# Designing a minibinder for a tetratricopeptide repeat protein

The target is a tetratricopeptide repeat-containing protein from Caloramator quimbayensis.

Target sequence: MSFSCFNLALKLNWKEKNKSISRDYIEERLSRLYIVLGEYDKAINLLIKYRNNKNYINNAAKSYIFRTLNLAEELKNVS

Starting binder: EPPPEWRRPIYRALNSEEYFSEGNAGKVFRAAVDIASDSDASISDLAVALAYALIIRLDAAENGGPTDALDDVDNRLFDRITRLLLREKRR

This is the structural model for those sequences.
């Protein structure tokens, strides 16, 4: 199971348990891991929807989402 | 294309469930803080520490633990990794 810790966290956070963190936060953090792994397209694919639909962003993750998306695009273009 | 060799420990960390045995979370978090403060840490060390810190952060959010210090560690680790990755690109 690739990224089993990530998949478990998604299941636990969106189930009946505490919803103290939002989906956009989780996807931003996963995109950081994809960047570290050199999987830049996967990081972009997680976050690109937020560029076009800013209403899906909770305030706590807003600045990091665009910073991380831009970083993934920059690293993809020079890699 | 296969990932660079320095990324293999990161893949192992992300695919392993052994890091979250009972009683280990505090030790893993302390290790991530130490690595975040170590100016000589390699990009591999930083990346593994980031993976640990993010996993512990998600666990703390689910179980009601403190999150601000964990967010600071996550951000410090990622900022350092980012600088190293961009430096490599600009060589």
């Amino acid at each position: 199971m690739s990224f089993s810790c990530f998949n478990l966290a998604l299941k636990l956070n969106w189930k009946e348990k505490n919803k103290s963190i939002s989906r956009d936060y989780i996807e931003e953090r996963l995109s950081r891991l994809y960047i570290v792994l050199g999987e830049y397209d996967k990081a972009i694919n997680l976050l690109i929807k937020y560029r076009n639909n800013k209403n899906y962003i909770n305030n706590a993750a807003k600045s990091y989402i665009f910073r991380t998306l831009n970083l993934a695009e920059e690293l993809k273009n020079v890699s | 294309e296969p990932p660079p060799e320095w990324r293999r420990p990161i893949y192992r960390a992300l695919n392993s469930e052994e890091y979250f045995s009972e009683g280990n979370a505090g030790k893993v978090f302390r290790a991530a803080v130490d690595i975040a403060s170590d100016s000589d840490a390699s990009i591999s060390d930083l990346a593994v520490a980031l993976a640990y810190a993010l996993i512990i952060r998600l666990d703390a959010a689910e179980n009601g633990g403190p999150t601000d210090a964990l967010d600071d560690v996550d951000n410090r680790l990622f900022d350092r990794i980012t600088r190293l990755l961009l430096r490599e690109k600009r060589r």

Every structure and effect on binding described here is a computational judgment, not a measurement.

Round 1. Mutating binder Arg7 to Gln and Phe78 to Tyr pushes predicted binding downward. In helix 1, Arg7 hydrogen-bonds to target Tyr40 and the Val36 backbone, whereas the shorter Gln only grazes that area. In helix 4, Tyr78 gains a hydrogen bond to target Thr68 but gives up packing against Ile35. Either loss could contribute, and the starting design stays.

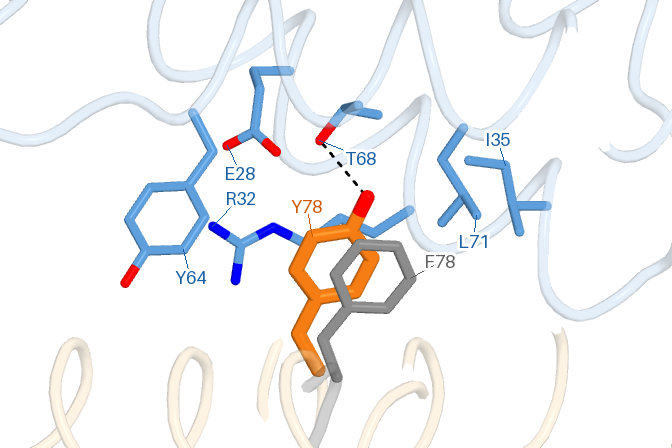
Phe78 to Tyr, with the old side chain gray, the new one orange, and target residues including Arg32, Ile35, Thr68 and Leu71 blue. Here and below, any dashes link polar atoms that lie close in one sampled model; only those that persist from model to model count as bonds in the text.

Round 2. Predicted affinity falls sharply with Asp74 to Arg and Arg90 to Gln, both in helix 4. The variant has no reliable pose. Asp74 lies near target Arg29 and Arg32, so another positive charge there may be repelled. Gln90 also removes a charge near target Glu74.

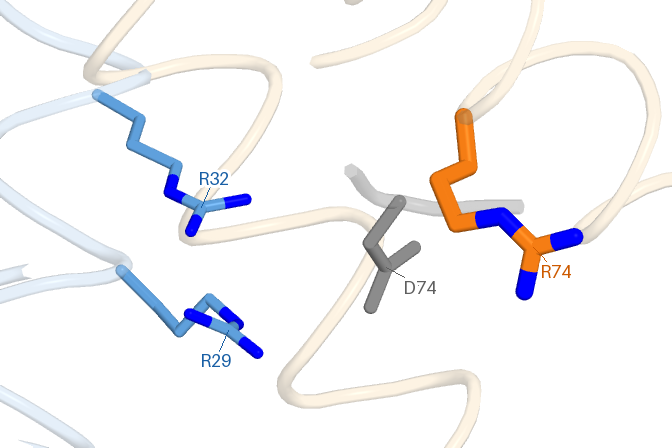
Asp74 to Arg, overlaid on the earlier pose, with target Arg29 and Arg32.

Round 3. Relative to the best design so far, Leu14 to Met, Leu58 to Ala and Lys89 to Leu make a much poorer predicted binder, with no dependable placement. The mutations disturb Leu14's fit against target Phe3, Leu33 and Leu37, Leu58's light touch on Ile21 and Ile26, and Lys89's contact with Val78. Their effects cannot be separated.

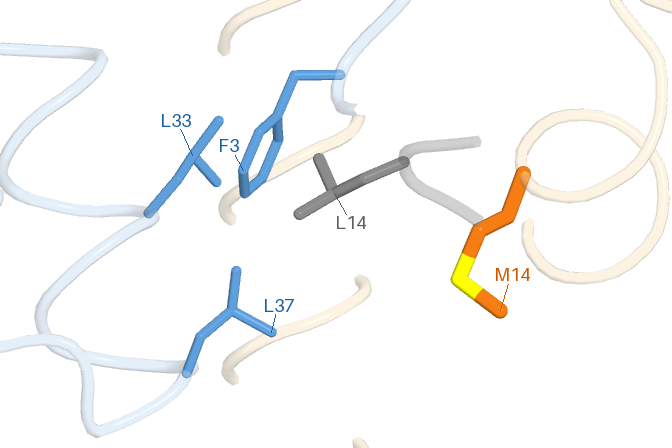
Leu14 to Met, overlaid on the earlier pose, with target Phe3, Leu33 and Leu37.

Round 4. Leu14 to Gln with Leu85 to Phe drives modelled binding far down, and the pose is again uncertain. Gln puts a polar amide against a hydrophobic patch, while Phe may crowd target Leu75, which Leu85 rests on. Together with round 3, this hints that the patch suits the shape of Leu14.

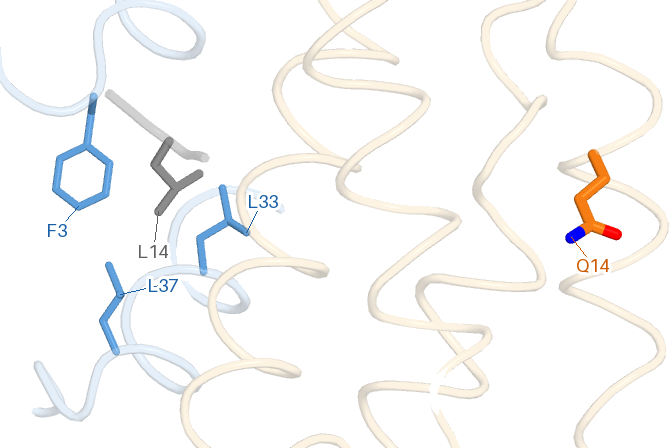
Leu14 to Gln, overlaid on the earlier pose, with target Phe3, Leu33 and Leu37.

Round 5. Computed affinity goes down for the variant with Glu17 to Trp and Lys89 to Phe. Trp17, in a loop, makes new contact with target Cys5 and Leu8. Phe89 extends the old contact with target Val78 to Leu75 and Ser79. These gains do not explain the decline, and the starting design remains the best so far.

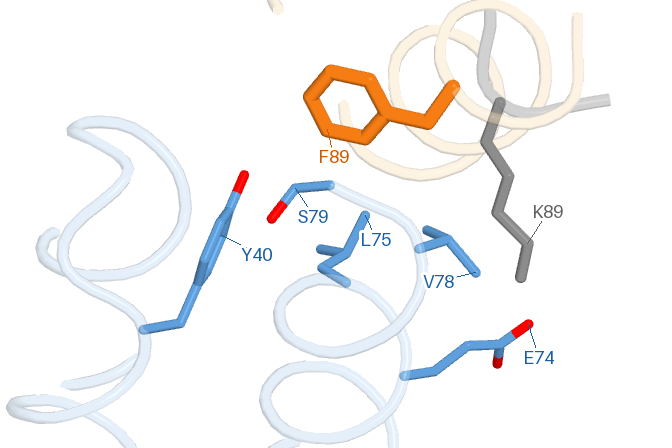
Lys89 to Phe, with target Tyr40, Glu74, Leu75, Val78 and Ser79.

Round 6. Leu50 to Ile, Asn75 to Arg and Lys89 to Tyr give a far weaker predicted binder that cannot be placed with confidence. Leu50 only brushes target Val36, but Asn75 hydrogen-bonds to target Arg32 and Tyr64. A long, positive side chain beside that arginine is a plausible cause, though it is not tested alone.

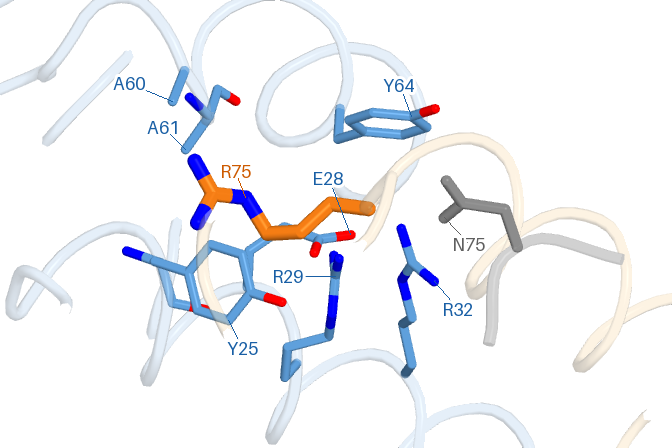
Asn75 to Arg, overlaid on the earlier pose, with target residues including Arg29, Arg32 and Tyr64.

Round 7. Leu50 to Phe and Leu58 to Gly, both in helix 3, push predicted binding upward. Where Leu50 hardly reaches the target, the larger ring lies against target Arg32, Leu33 and Val36, probably filling spare hydrophobic space. Position 58 stays marginal, now skimming target Trp14 and Lys17. Binder Phe78 also gains contact with target Val36, although Leu14 loses Leu37 and Ile10 loses Val36. Both mutations are carried forward.

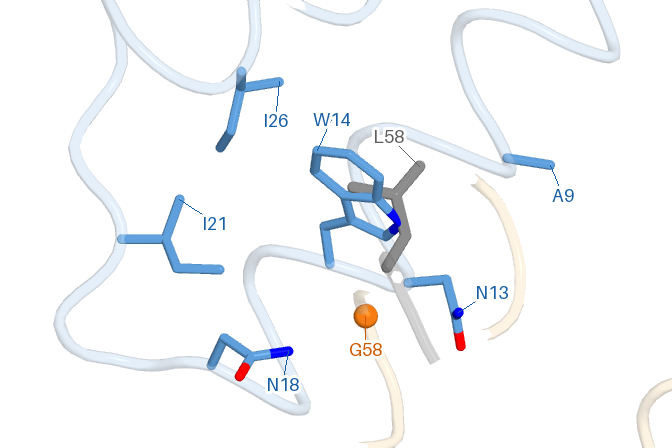
Leu58 to Gly, with target residues including Trp14, Ile21 and Ile26.

Round 8. Expected affinity drops steeply with Phe50 to Ala, Glu62 to Asp and Ile81 to Thr, and the binder adopts a different pose. Ala50 still meets target Arg32 and makes a backbone hydrogen bond with Arg29, but leaves Leu33 and Val36. Thr81 also loses target Val36, while Asp62 trades target Lys17 for a hydrogen bond to Ser20. The new polar contacts apparently cannot replace the hydrophobic cover.

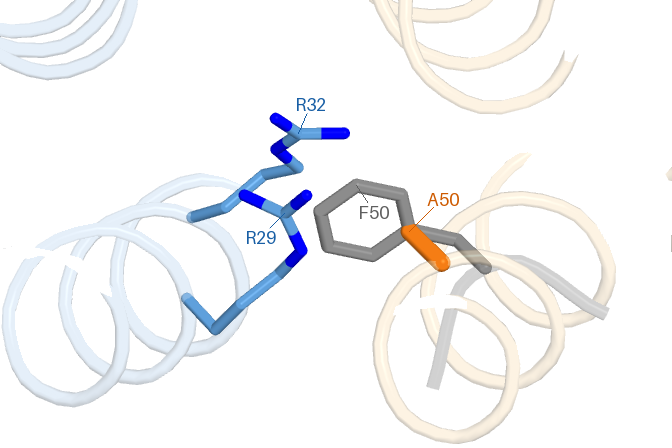
Phe50 to Ala, with the old binder overlaid on the new pose beside target Arg29 and Arg32.

Round 9. Compared with the best design so far, Phe50 to Asp, Gly58 to Val and Arg90 to Gln make a poorer predicted binder. The pose shifts, and Asp50 keeps only faint contact with target Val36, a nonpolar surface ill suited to a carboxylate. Val58 finds target Phe6, and Gln90 has no lasting partner. Losing the ring at 50 is a likely cost.

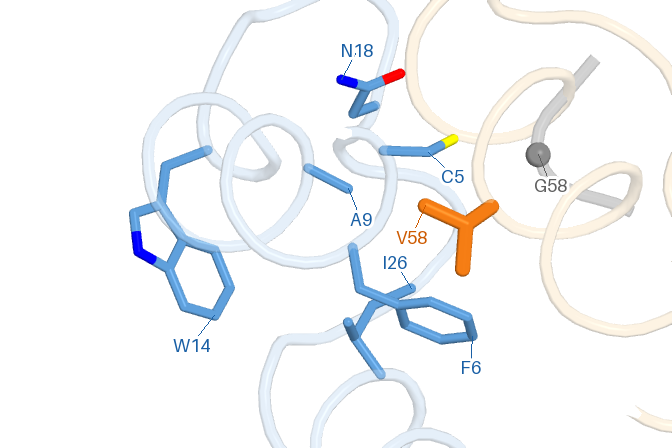
Gly58 to Val, with target residues including Phe6, Trp14 and Ile26.

Round 10. Ala47 to Leu with Phe78 to Gln sends computed binding far downward, leaving no trustworthy pose. Phe78 sits among target Arg32, Ile35, Val36 and Leu71, largely nonpolar surroundings that Gln would fill poorly. Leu47 may also be too bulky beside target Val36.

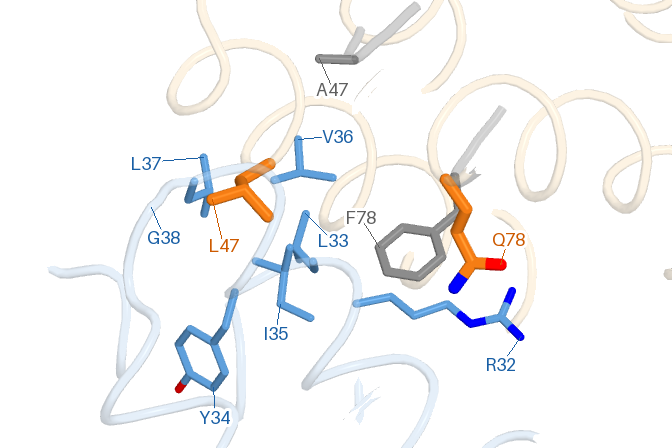
Phe78 to Gln and Ala47 to Leu, overlaid on the earlier pose, with target residues including Arg32, Ile35 and Val36.

Round 11. Predicted affinity declines with Arg7 to Asn, Asp59 to Gln and Asp74 to Ser. None of the new side chains holds a steady contact. Arg7's hydrogen bonds to the backbone of target Val36 and Leu37 disappear, presumably because Asn is too short. Asp59's salt bridge to target Lys17 also goes, as does binder Asn75's hydrogen bond to target Tyr64.

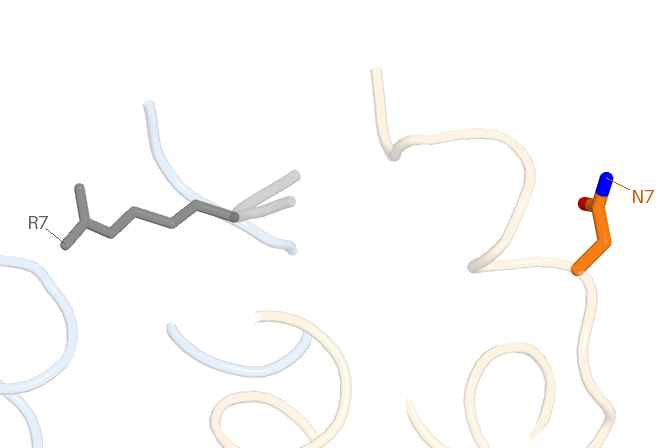
Arg7 to Asn, with the old binder overlaid on the new pose and no target residue close enough to draw.

Round 12. Relative to the best design so far, Ile10 to Leu, Asp59 to Glu and Lys89 to Tyr make a better predicted binder. Leu10 adds target Val36 to its contact with Leu37. Tyr89 spreads beyond target Val78 to Leu75, Ser79 and Tyr40, hydrogen-bonding to the last as Phe could not in round 5. Glu59 loses the salt bridge to target Lys17, which therefore seems dispensable. Tyr89 also appeared in round 6, so its benefit may depend on the accompanying mutations. All three are carried forward.

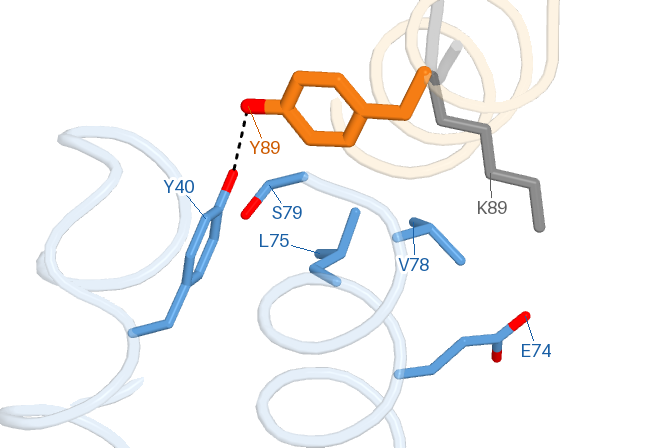
Lys89 to Tyr, with target Tyr40, Glu74, Leu75, Val78 and Ser79.

Round 13. Arg57 to Glu, Ala61 to Ser and Ile81 to Met pull predicted binding sharply down, with no convincing pose. The mutations reverse the charge of a residue hydrogen-bonded to target Tyr25, put a hydroxyl beside target Ile21, and reshape a contact with target Val36. Any of these could be responsible.

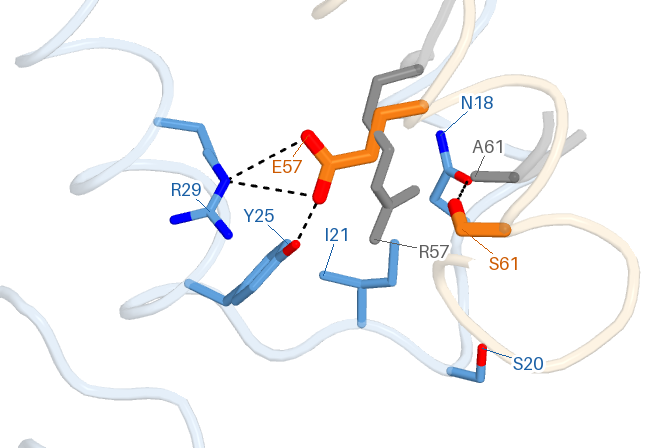
Arg57 to Glu and Ala61 to Ser, with target residues including Ile21, Tyr25 and Arg29.

Round 14. Modelled affinity falls a long way with Leu10 to Ala, Tyr11 to Trp and Tyr89 to Leu. Positions 10 and 11 both lose their hold on target Leu37, and position 10 also leaves Val36. Leu89 retains target Val78 and Ser79 but loses Tyr40 and Leu75, though binder Leu85 picks up the latter. Contacts thin in helices 1 and 4 together, which probably accounts for the fall.

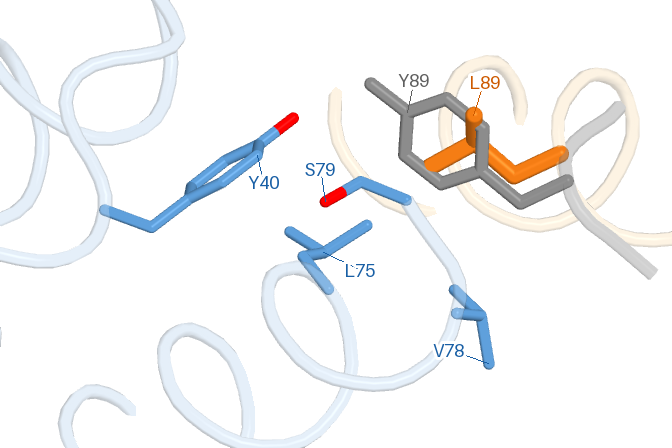
Tyr89 to Leu, with target Tyr40, Leu75, Val78 and Ser79.

Round 15. Against the best design so far, Arg7 to Gln and Glu62 to Leu yield a weaker predicted binder. Unlike in round 1, Gln7 preserves the hydrogen bonds to the target backbone at Val36 and Leu37, and Leu62 adds contact with target Asn13. The contacts offer no explanation.

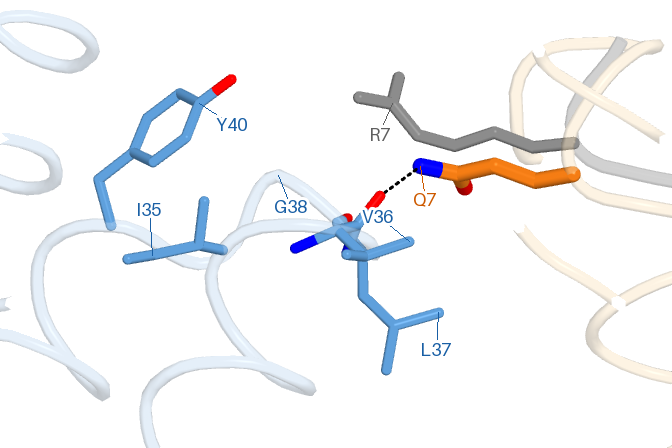
Arg7 to Gln, with target Ile35, Val36, Leu37, Gly38 and Tyr40.

Round 16. Ala13 to Gly with Ala61 to Ile pushes expected binding far downward. Position 13 has no steady target contact either way, but Gly may loosen helix 1. Ile61 still meets target Ile21, and its bulk may displace helix 3. Consistent with such movement, binder Arg57 comes close to the like-charged target Arg29, while binder Leu54 loses Arg29 and Leu14 loses Leu33.

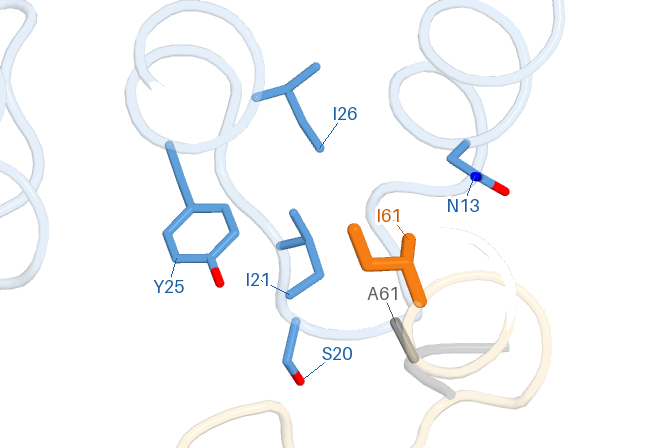
Ala61 to Ile, with target residues including Ser20, Ile21 and Tyr25.

The best design overall comes from round 12 and carries Leu10, Phe50, Gly58, Glu59 and Tyr89. Its interface is confidently modelled, and it is predicted to bind far better than the starting design.

Final binder: EPPPEWRRPLYRALNSEEYFSEGNAGKVFRAAVDIASDSDASISDLAVAFAYALIIRGEAAENGGPTDALDDVDNRLFDRITRLLLREYRR

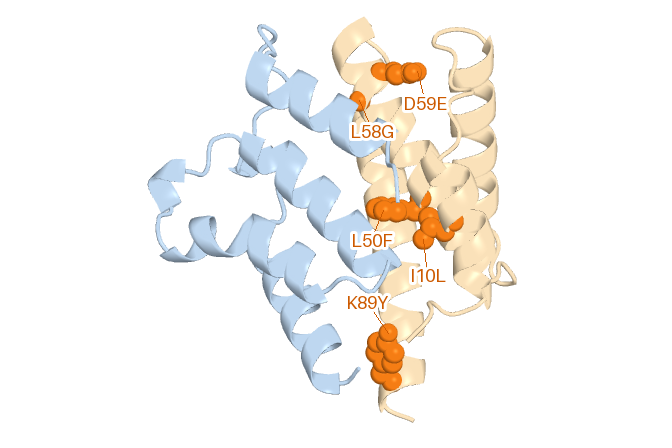
The final complex, with the target pale blue, the binder pale orange, and side chains that differ from the start as orange spheres.

The predictions favor close hydrophobic cover of target Leu33, Ile35, Val36, Leu37 and Leu71. The binder supplies it with Phe at 50 and 78, Leu at 10, 14 and 54, Tyr11 and Ile81. At the edges, they favor Arg7 reaching the target backbone, a small Ala61 against target Ile21, and Tyr89 bonding to target Tyr40. They also favor keeping the polar partners: binder Arg57 for target Tyr25, Asp71 for Arg29, Asn75 for Arg32, and Asp79 for Arg67.

The predictions argue against small or polar replacements in the hydrophobic center, extra bulk at 61, and new positive charge near target Arg29 and Arg32. Since every round combines mutations, these preferences for individual positions remain inferences.